A methionine on a helix of bacterial ribonuclease H, the enzyme that cleaves the RNA of RNA–DNA hybrids, lay against a phenylalanine of the 68-residue minibinder from which this series began. All structures and binding outcomes described here are predictions drawn from modeled complexes, and none was measured.

Target sequence: MKKVSLITDGSCLGNPGPGGWACILRFGAVKKELFGYDPHTTNNRMELMAPIQGLLALKEPCEVEITTDCEYVRKGITEWIIRWKRIGWGKGDWTVRHADLWIELDELVAMHRTTWLWTKGHADHEDNNRCDCLAQNAARTQTSSFADGVPHAPLRRALGADYVPPRPQASLFDEADAEDEGGDDPA

Starting binder: QSDSDFTPEEKAILKFRLRKVHRAYRGSPDKSIVRRVRRMRRSFAKGRLFGAIREGVEELSPNLHDVI

Computed backbone of the complex, before any changes:
Amino acid sequence: MKKVSLITDGSCLGNPGPGGWACILRFGAVKKELFGYDPHTTNNRMELMAPIQGLLALKEPCEVEITTDCEYVRKGITEWIIRWKRIGWGKGDWTVRHADLWIELDELVAMHRTTWLWTKGHADHEDNNRCDCLAQNAARTQTSSFADGVPHAPLRRALGADYVPPRPQASLFDEADAEDEGGDDPA
Amino acid sequence: QSDSDFTPEEKAILKFRLRKVHRAYRGSPDKSIVRRVRRMRRSFAKGRLFGAIREGVEELSPNLHDVI
Repeated sequence: MKKVSLITDGSCLGNPGPGGWACILRFGAVKKELFGYDPHTTNNRMELMAPIQGLLALKEPCEVEITTDCEYVRKGITEWIIRWKRIGWGKGDWTVRHADLWIELDELVAMHRTTWLWTKGHADHEDNNRCDCLAQNAARTQTSSFADGVPHAPLRRALGADYVPPRPQASLFDEADAEDEGGDDPA
Repeated sequence: QSDSDFTPEEKAILKFRLRKVHRAYRGSPDKSIVRRVRRMRRSFAKGRLFGAIREGVEELSPNLHDVI
């Protein structure tokens, strides 16, 4: 099984606003930089998109060390996801915020052997700083590394042909991604 | 390459890639792609047409943007 390093970052100019994501894949001497954009999104969505796209770019099952500095992703992976899966990503009329991306990430993580590295900021590693620059530039310029503008890995249908996750606009004043939005109210 | 020439490792990689193609396209509004992927999955399950399935996966791989 190939051992791959995956460094990720997301950026958003406003919250909501123009966003960008980036990731850096390393396998031995091989390095690949990927980035993409969304004209109207949130920071937490871009932080989720980066690992999703990095994992999608692998041609086969790998042992992947995934690096992020995002607390929302950390809490989701380490604390909330077990409960979210147990309750079916929602309860009654309520659905887990960004469930479309969380379901995609969970499925991709299950296809590989993953280990998560939680970092503090960008100050102490060249790849982390480069990834942050790529994500910020993608957000600012609305460009991608894909030549044909291939869409970001949106979850098209999570639970059936007609399922569409709720849009993250349940509160106009809370549309900005705070760590509270995505994870702490499974009941 | 005939179906009997595919090694267990080659079949495992093909199964993984076909699963990823299915996840990427199962919600696609392009119903011809959805049907094509469904046919490839059925043929794989029957142990048939591995060469054709590999070609189909390769054709759909640019939409996955695999790099490593």

In the starting model, the binder's first helix presented F16 to target M111, H112 and the K59–P61 loop. Binder R17 and K20 hydrogen-bonded to the target backbone, while R23 and R26 paired with target E107. The binder's tail, H65 to I68, reached the target's strands and neighboring loops. Each mutant was made from the parent sequence, meaning the best design at that point, and compared with it. All mutations were in the binder.

The binder carrying I68→Y was predicted to underperform the parent sequence. The terminal isoleucine had packed against target L25, F27, K32 and L58, with backbone hydrogen bonds to A57 and K59. The mutant could not be placed with confidence, so poor accommodation of the larger ring was only a possibility.

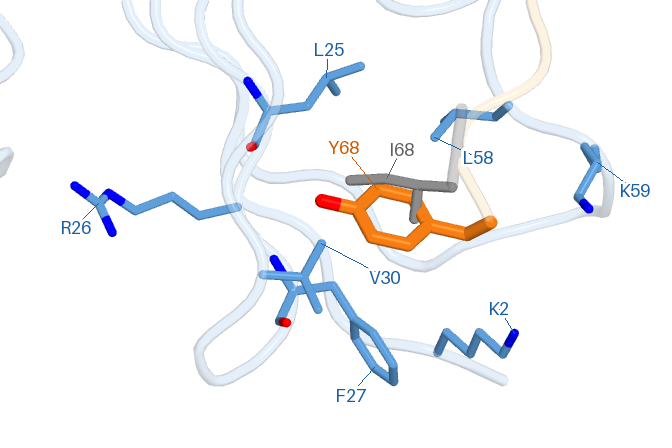
I68→Y near target L25, F27 and L58, with the old side chain in gray, the new one in orange and target residues in blue. These views use one predicted model apiece and draw its polar contacts as dashes; the description keeps to bonds found in a majority of the models.

With F16→E, the modeled interaction was undermined. The phenylalanine had rested on target K59, E60, P61, M111 and H112. No reliable pose emerged for the mutant, but exchanging a nonpolar ring for a carboxylate would be expected to sacrifice packing and bring like charges together near E60.

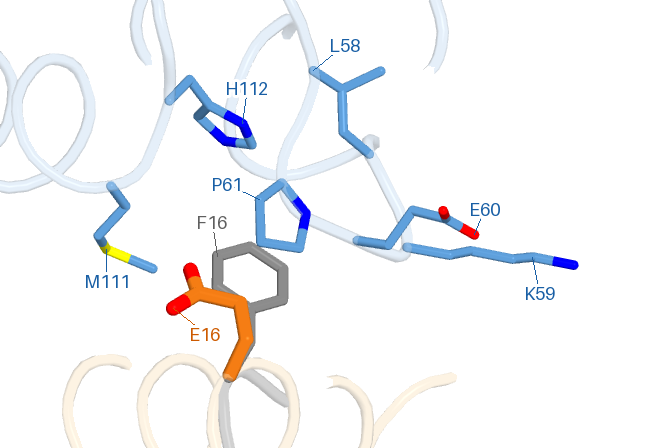
F16→E laid onto the earlier design's pose, near target E60, P61, M111 and H112.

When H65→P was introduced, the predicted verdict was improvement. The histidine had touched target F146 and V150, whereas the proline touched only F146. The pose shifted, bringing binder I13, K15 and R23 against target P61, M111 and L56, respectively, at the cost of the R23 salt bridge to target E107 and the I68 backbone bond to target A57. Proline restricts backbone motion and may have helped position the tail. This mutant became the parent sequence.

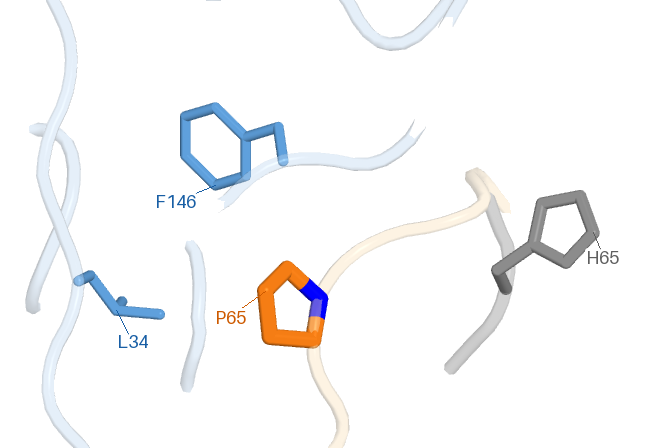
H65→P near target L34 and F146, with the old binder laid onto the new pose.

The mutant bearing R41→L fell behind the parent sequence in predicted binding. Neither side chain at this position in the second helix made steady contact with the target. The pose nevertheless moved: binder R23 and R26 replaced R19 as partners of target E107, and packing on target P61 and M111 by binder I13 and K15 was lost. Local contacts did not explain the change.

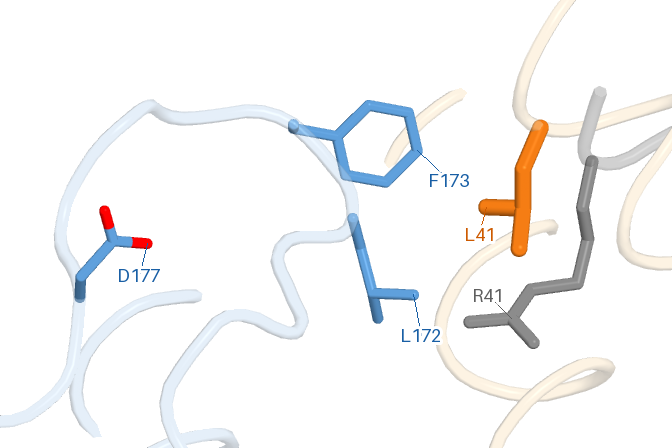
R41→L with target L172, F173 and D177.

Owing to R19→Y + G27→D, the predicted interaction was greatly reinforced. In the first helix, R19 had formed salt bridges with target E104 and E107 and touched M111. The tyrosine hydrogen-bonded to both glutamates, kept M111 and added packing on L56 and L108. Its ring and hydroxyl plausibly suited a hydrophobic patch with an acidic rim. Binder loop position 27 made no steady contact before or after, although the pairing prevented crediting the tyrosine alone. Both mutations were carried forward.

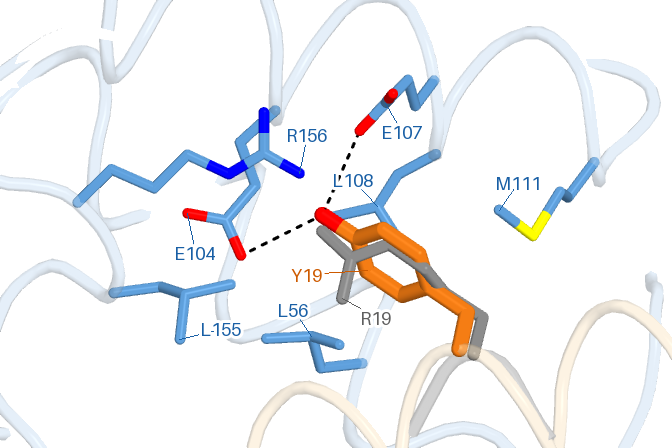
R19→Y among target L56, E104, E107, L108 and M111.

On introduction of F16→W + D66→Q, the prediction was severe impairment. The tryptophan reached target L55 and hydrogen-bonded to the L58 backbone but gave up K59, which binder position 66 continued to touch. Binder R17 lost its bond to the target K59 backbone, and Y19 and K20 lost their packing on target L56. The larger ring may have displaced its neighbors, though its effect was not isolated.

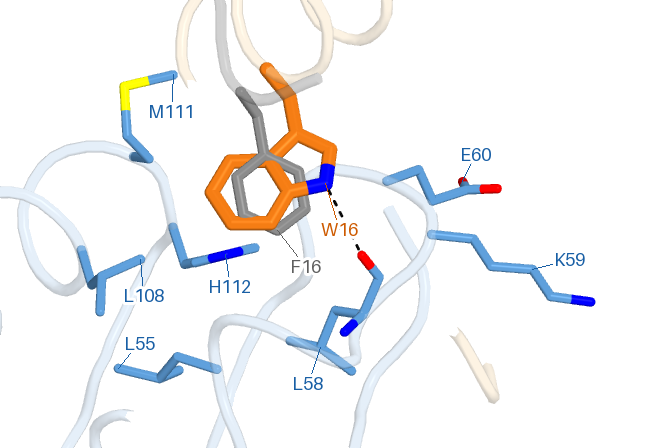
F16→W among target L55, L58, L108, M111 and H112.

The binder carrying L49→N roughly matched the parent sequence in predicted binding. This loop position had no steady target contact with either residue, and the loss of a hydrogen bond from binder R23 to the target A153 backbone had little apparent cost. The mutation was not retained.

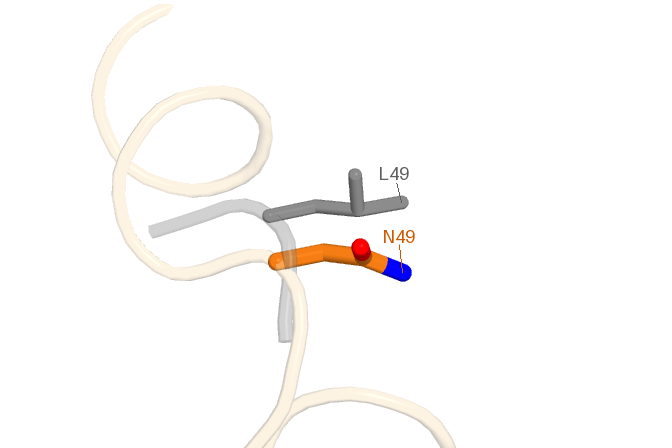
L49→N, with no target residue close enough to be drawn.

With Y19→E + P65→H, the modeled interaction was badly undermined. Of the tyrosine's partners, the glutamate kept only target M111, and its charge was probably unwelcome near E104 and E107. The restored histidine touched target F146 and A153 and hydrogen-bonded to D148, but the pose shifted and binder F16 left target L56 and L108. Both mutations removed residues acquired in earlier gains, so either could have contributed.

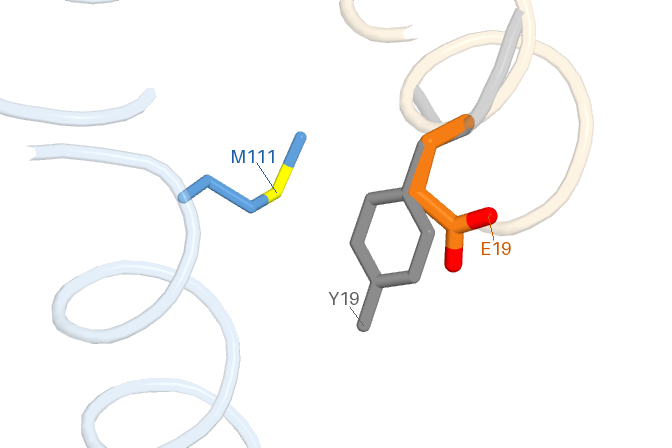
Y19→E beside target M111, with the old binder laid onto the new pose.

When D66→W was introduced, the predicted verdict was essentially no change. Tryptophan packed on target K59 as aspartate had, while binder F16 lost contact with target L108. Tolerance of such different side chains suggested that this tail position demanded little. The parent sequence was kept.

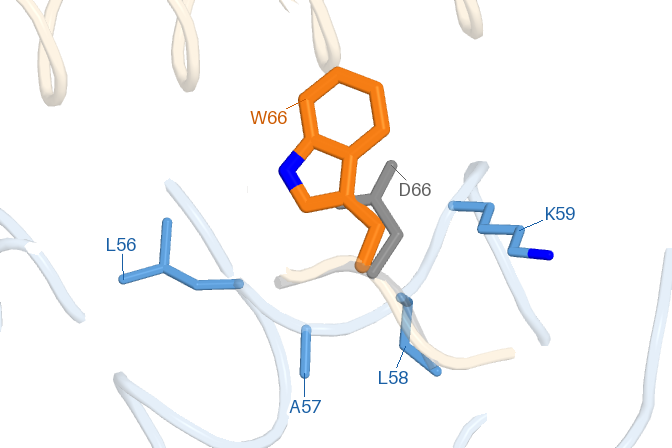
D66→W beside target A57, L58 and K59.

The mutant bearing A12→V + Y19→L was predicted to bind far more weakly than the parent sequence. Position 12 only grazed the target with either residue. The leucine packed on target L108, M111 and F173 but lost L56 and could not hydrogen-bond to E104 or E107. Hydrophobicity alone therefore seemed insufficient at position 19, although a cost from the valine was not excluded.

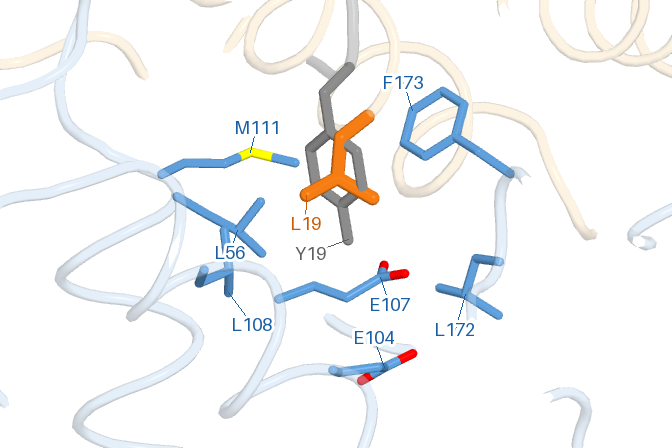
Y19→L among target E104, E107, L108, M111 and F173.

Due to I68→Y, now made in the updated parent sequence, the predicted interaction was weakened. The tyrosine kept target F27 and L58 and hydrogen-bonded to K2, but left L25, V30 and K32, and its backbone bond switched from K59 to A57. Binder P65 also lost target F146. Together with the earlier result, this suggested that a compact branched side chain fitted these strands better than a phenol ring.

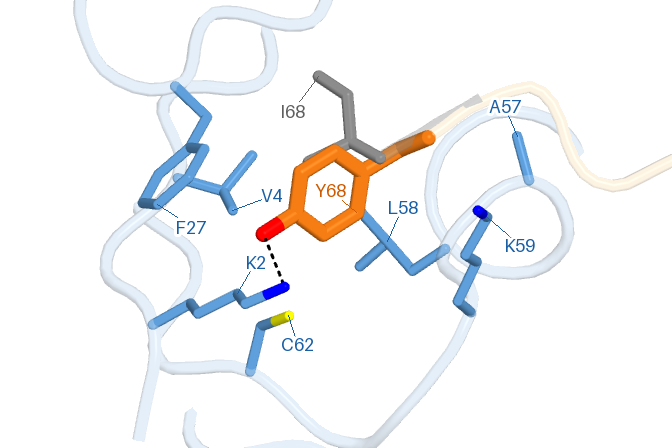
I68→Y near target K2, F27, A57, L58 and K59.

On introduction of K20→I, the prediction was impairment. The lysine had packed on target L56 and donated hydrogen bonds to the backbone of L56 and L58, where a helix gives way to a loop. Isoleucine kept the packing but had no side-chain donor. The pose shifted and binder V67 lost its backbone bond to target A57, consistent with the lysine acting as an anchor.

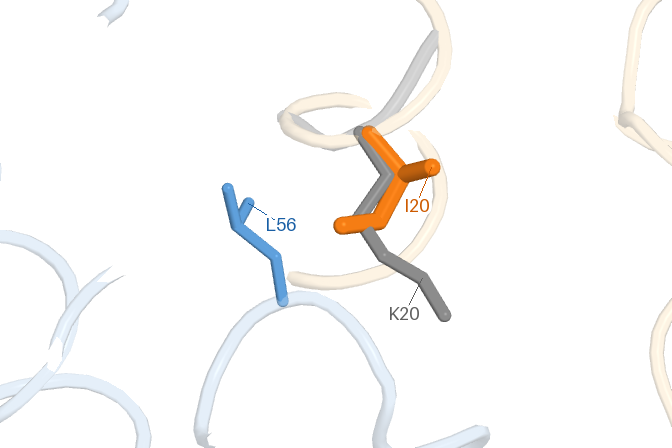
K20→I beside target L56, with the old binder laid onto the new pose.

The binder carrying P62→K + D66→E was predicted to outperform the parent sequence. Position 62, in the third helix, made no steady target contact, and E66 packed on target K59 as D66 had. Binder I13 gained target E60, while F16 lost target L56 and L108, and Y19 lost its bond to target E104. A longer acidic side chain might suit the nearby lysine, but the contacts did not explain the gain or assign it to either mutation. Both entered the parent sequence.

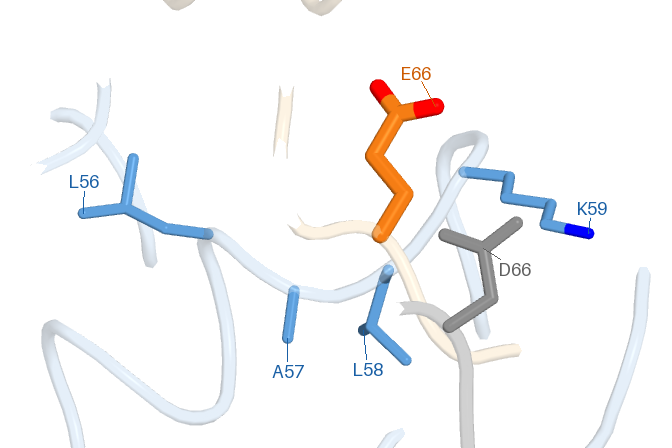
D66→E beside target A57, L58 and K59.

With Y19→R + P65→R, the modeled interaction was sharply weakened. R19 kept only target M111, losing the tyrosine's hydrogen bond to E107 and its packing on E107 and L108. R65 formed a salt bridge with target D148 and touched F146 and A153, but left V150 and H152. The pose shifted, and the new charge pairing apparently failed to offset the lost packing.

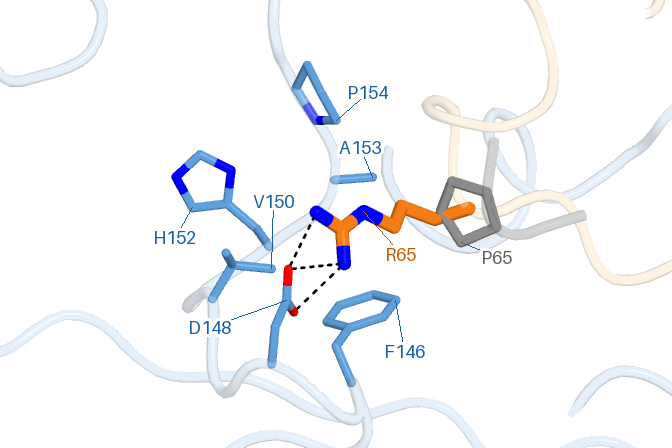
P65→R near target F146, D148, V150, H152 and A153.

When I13→T + R39→E was introduced, the predicted verdict was no appreciable change. The threonine kept target P61 but lost E60, and the glutamate gave up the arginine's packing and hydrogen bond with the target D185 backbone. Binder Y19 regained its bond to target E104. The lost contacts appeared peripheral, and neither mutation was retained.

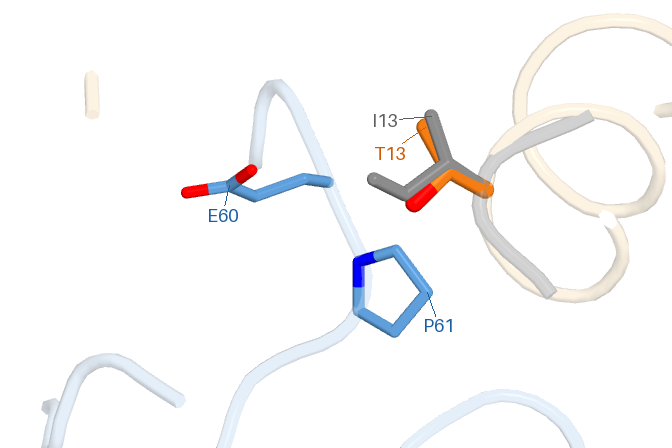
I13→T beside target E60 and P61.

The mutant bearing F16→W + I53→Q fell far below the parent sequence in predicted binding. The tryptophan added target L55, L56 and L108 and a hydrogen bond to the L58 backbone, but again lost K59. Position 53 had no steady target contact. Large losses with different accompanying mutations pointed to the tryptophan, whose extra contacts may have come with a poorer fit.

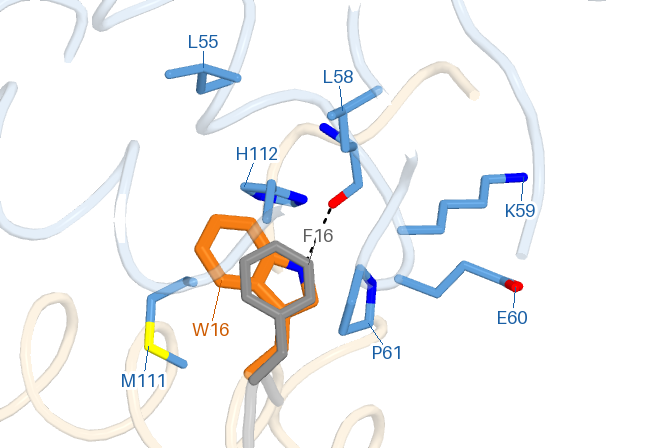
F16→W among target L55, L58, P61, M111 and H112.

Owing to R23→W + M40→I, the predicted interaction was undermined. The arginine had packed on target L56, E104 and L155, with a salt bridge to E104 and a hydrogen bond to the A153 backbone. Tryptophan merely packed on E104 and A153. Position 40 made no steady contact, so loss of the polar interactions was the likelier cause, though it was not isolated. The parent sequence was kept.

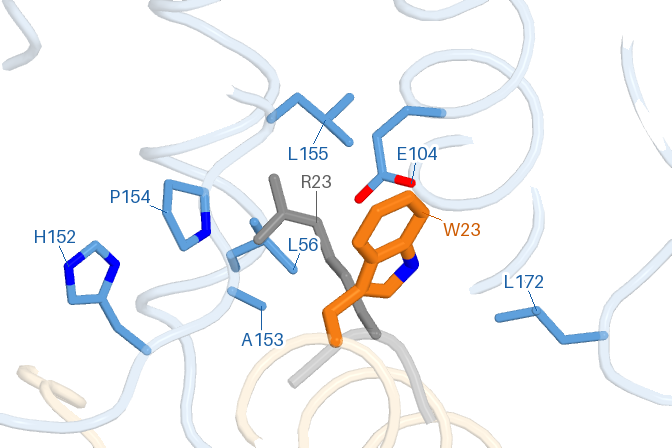
R23→W near target L56, E104, A153 and L155.

The best design overall combined H65→P + R19→Y + G27→D + P62→K + D66→E. Its interface was modeled with confidence, and it was predicted to bind far better than the starting binder.

Final binder: QSDSDFTPEEKAILKFRLYKVHRAYRDSPDKSIVRRVRRMRRSFAKGRLFGAIREGVEELSKNLPEVI

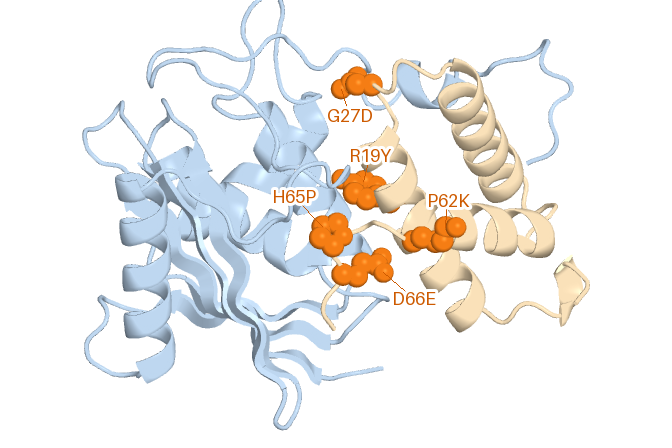
The final complex, with the target in pale blue, the binder in pale orange and side chains that differ from the start as orange spheres.

The predictions favored a binder that held this target through its first helix and its tail. On the helix, they favored phenylalanine at 16 against target P61, M111 and H112, and tyrosine at 19, offering a ring to L108 and M111 and a hydroxyl to E107. They also favored long basic side chains: lysine at 20 for the backbone of target L56 and L58, and arginine at 23 for E104 and the A153 backbone. In the tail, they favored proline at 65 against target F146 and isoleucine at 68 against L25, F27 and L58, with the binder backbone bonded to target A57 and K59.

Binder positions 13, 39, 49 and 66 appeared more permissive, although the result at 41 showed that a position without steady contact could still matter. The predictions argued against glutamate at 16, larger rings at 16 or 68, and hydrophobic replacements for the basic residues at 20 and 23. Every mutant that gave up the tyrosine at 19 was also predicted to bind far more weakly.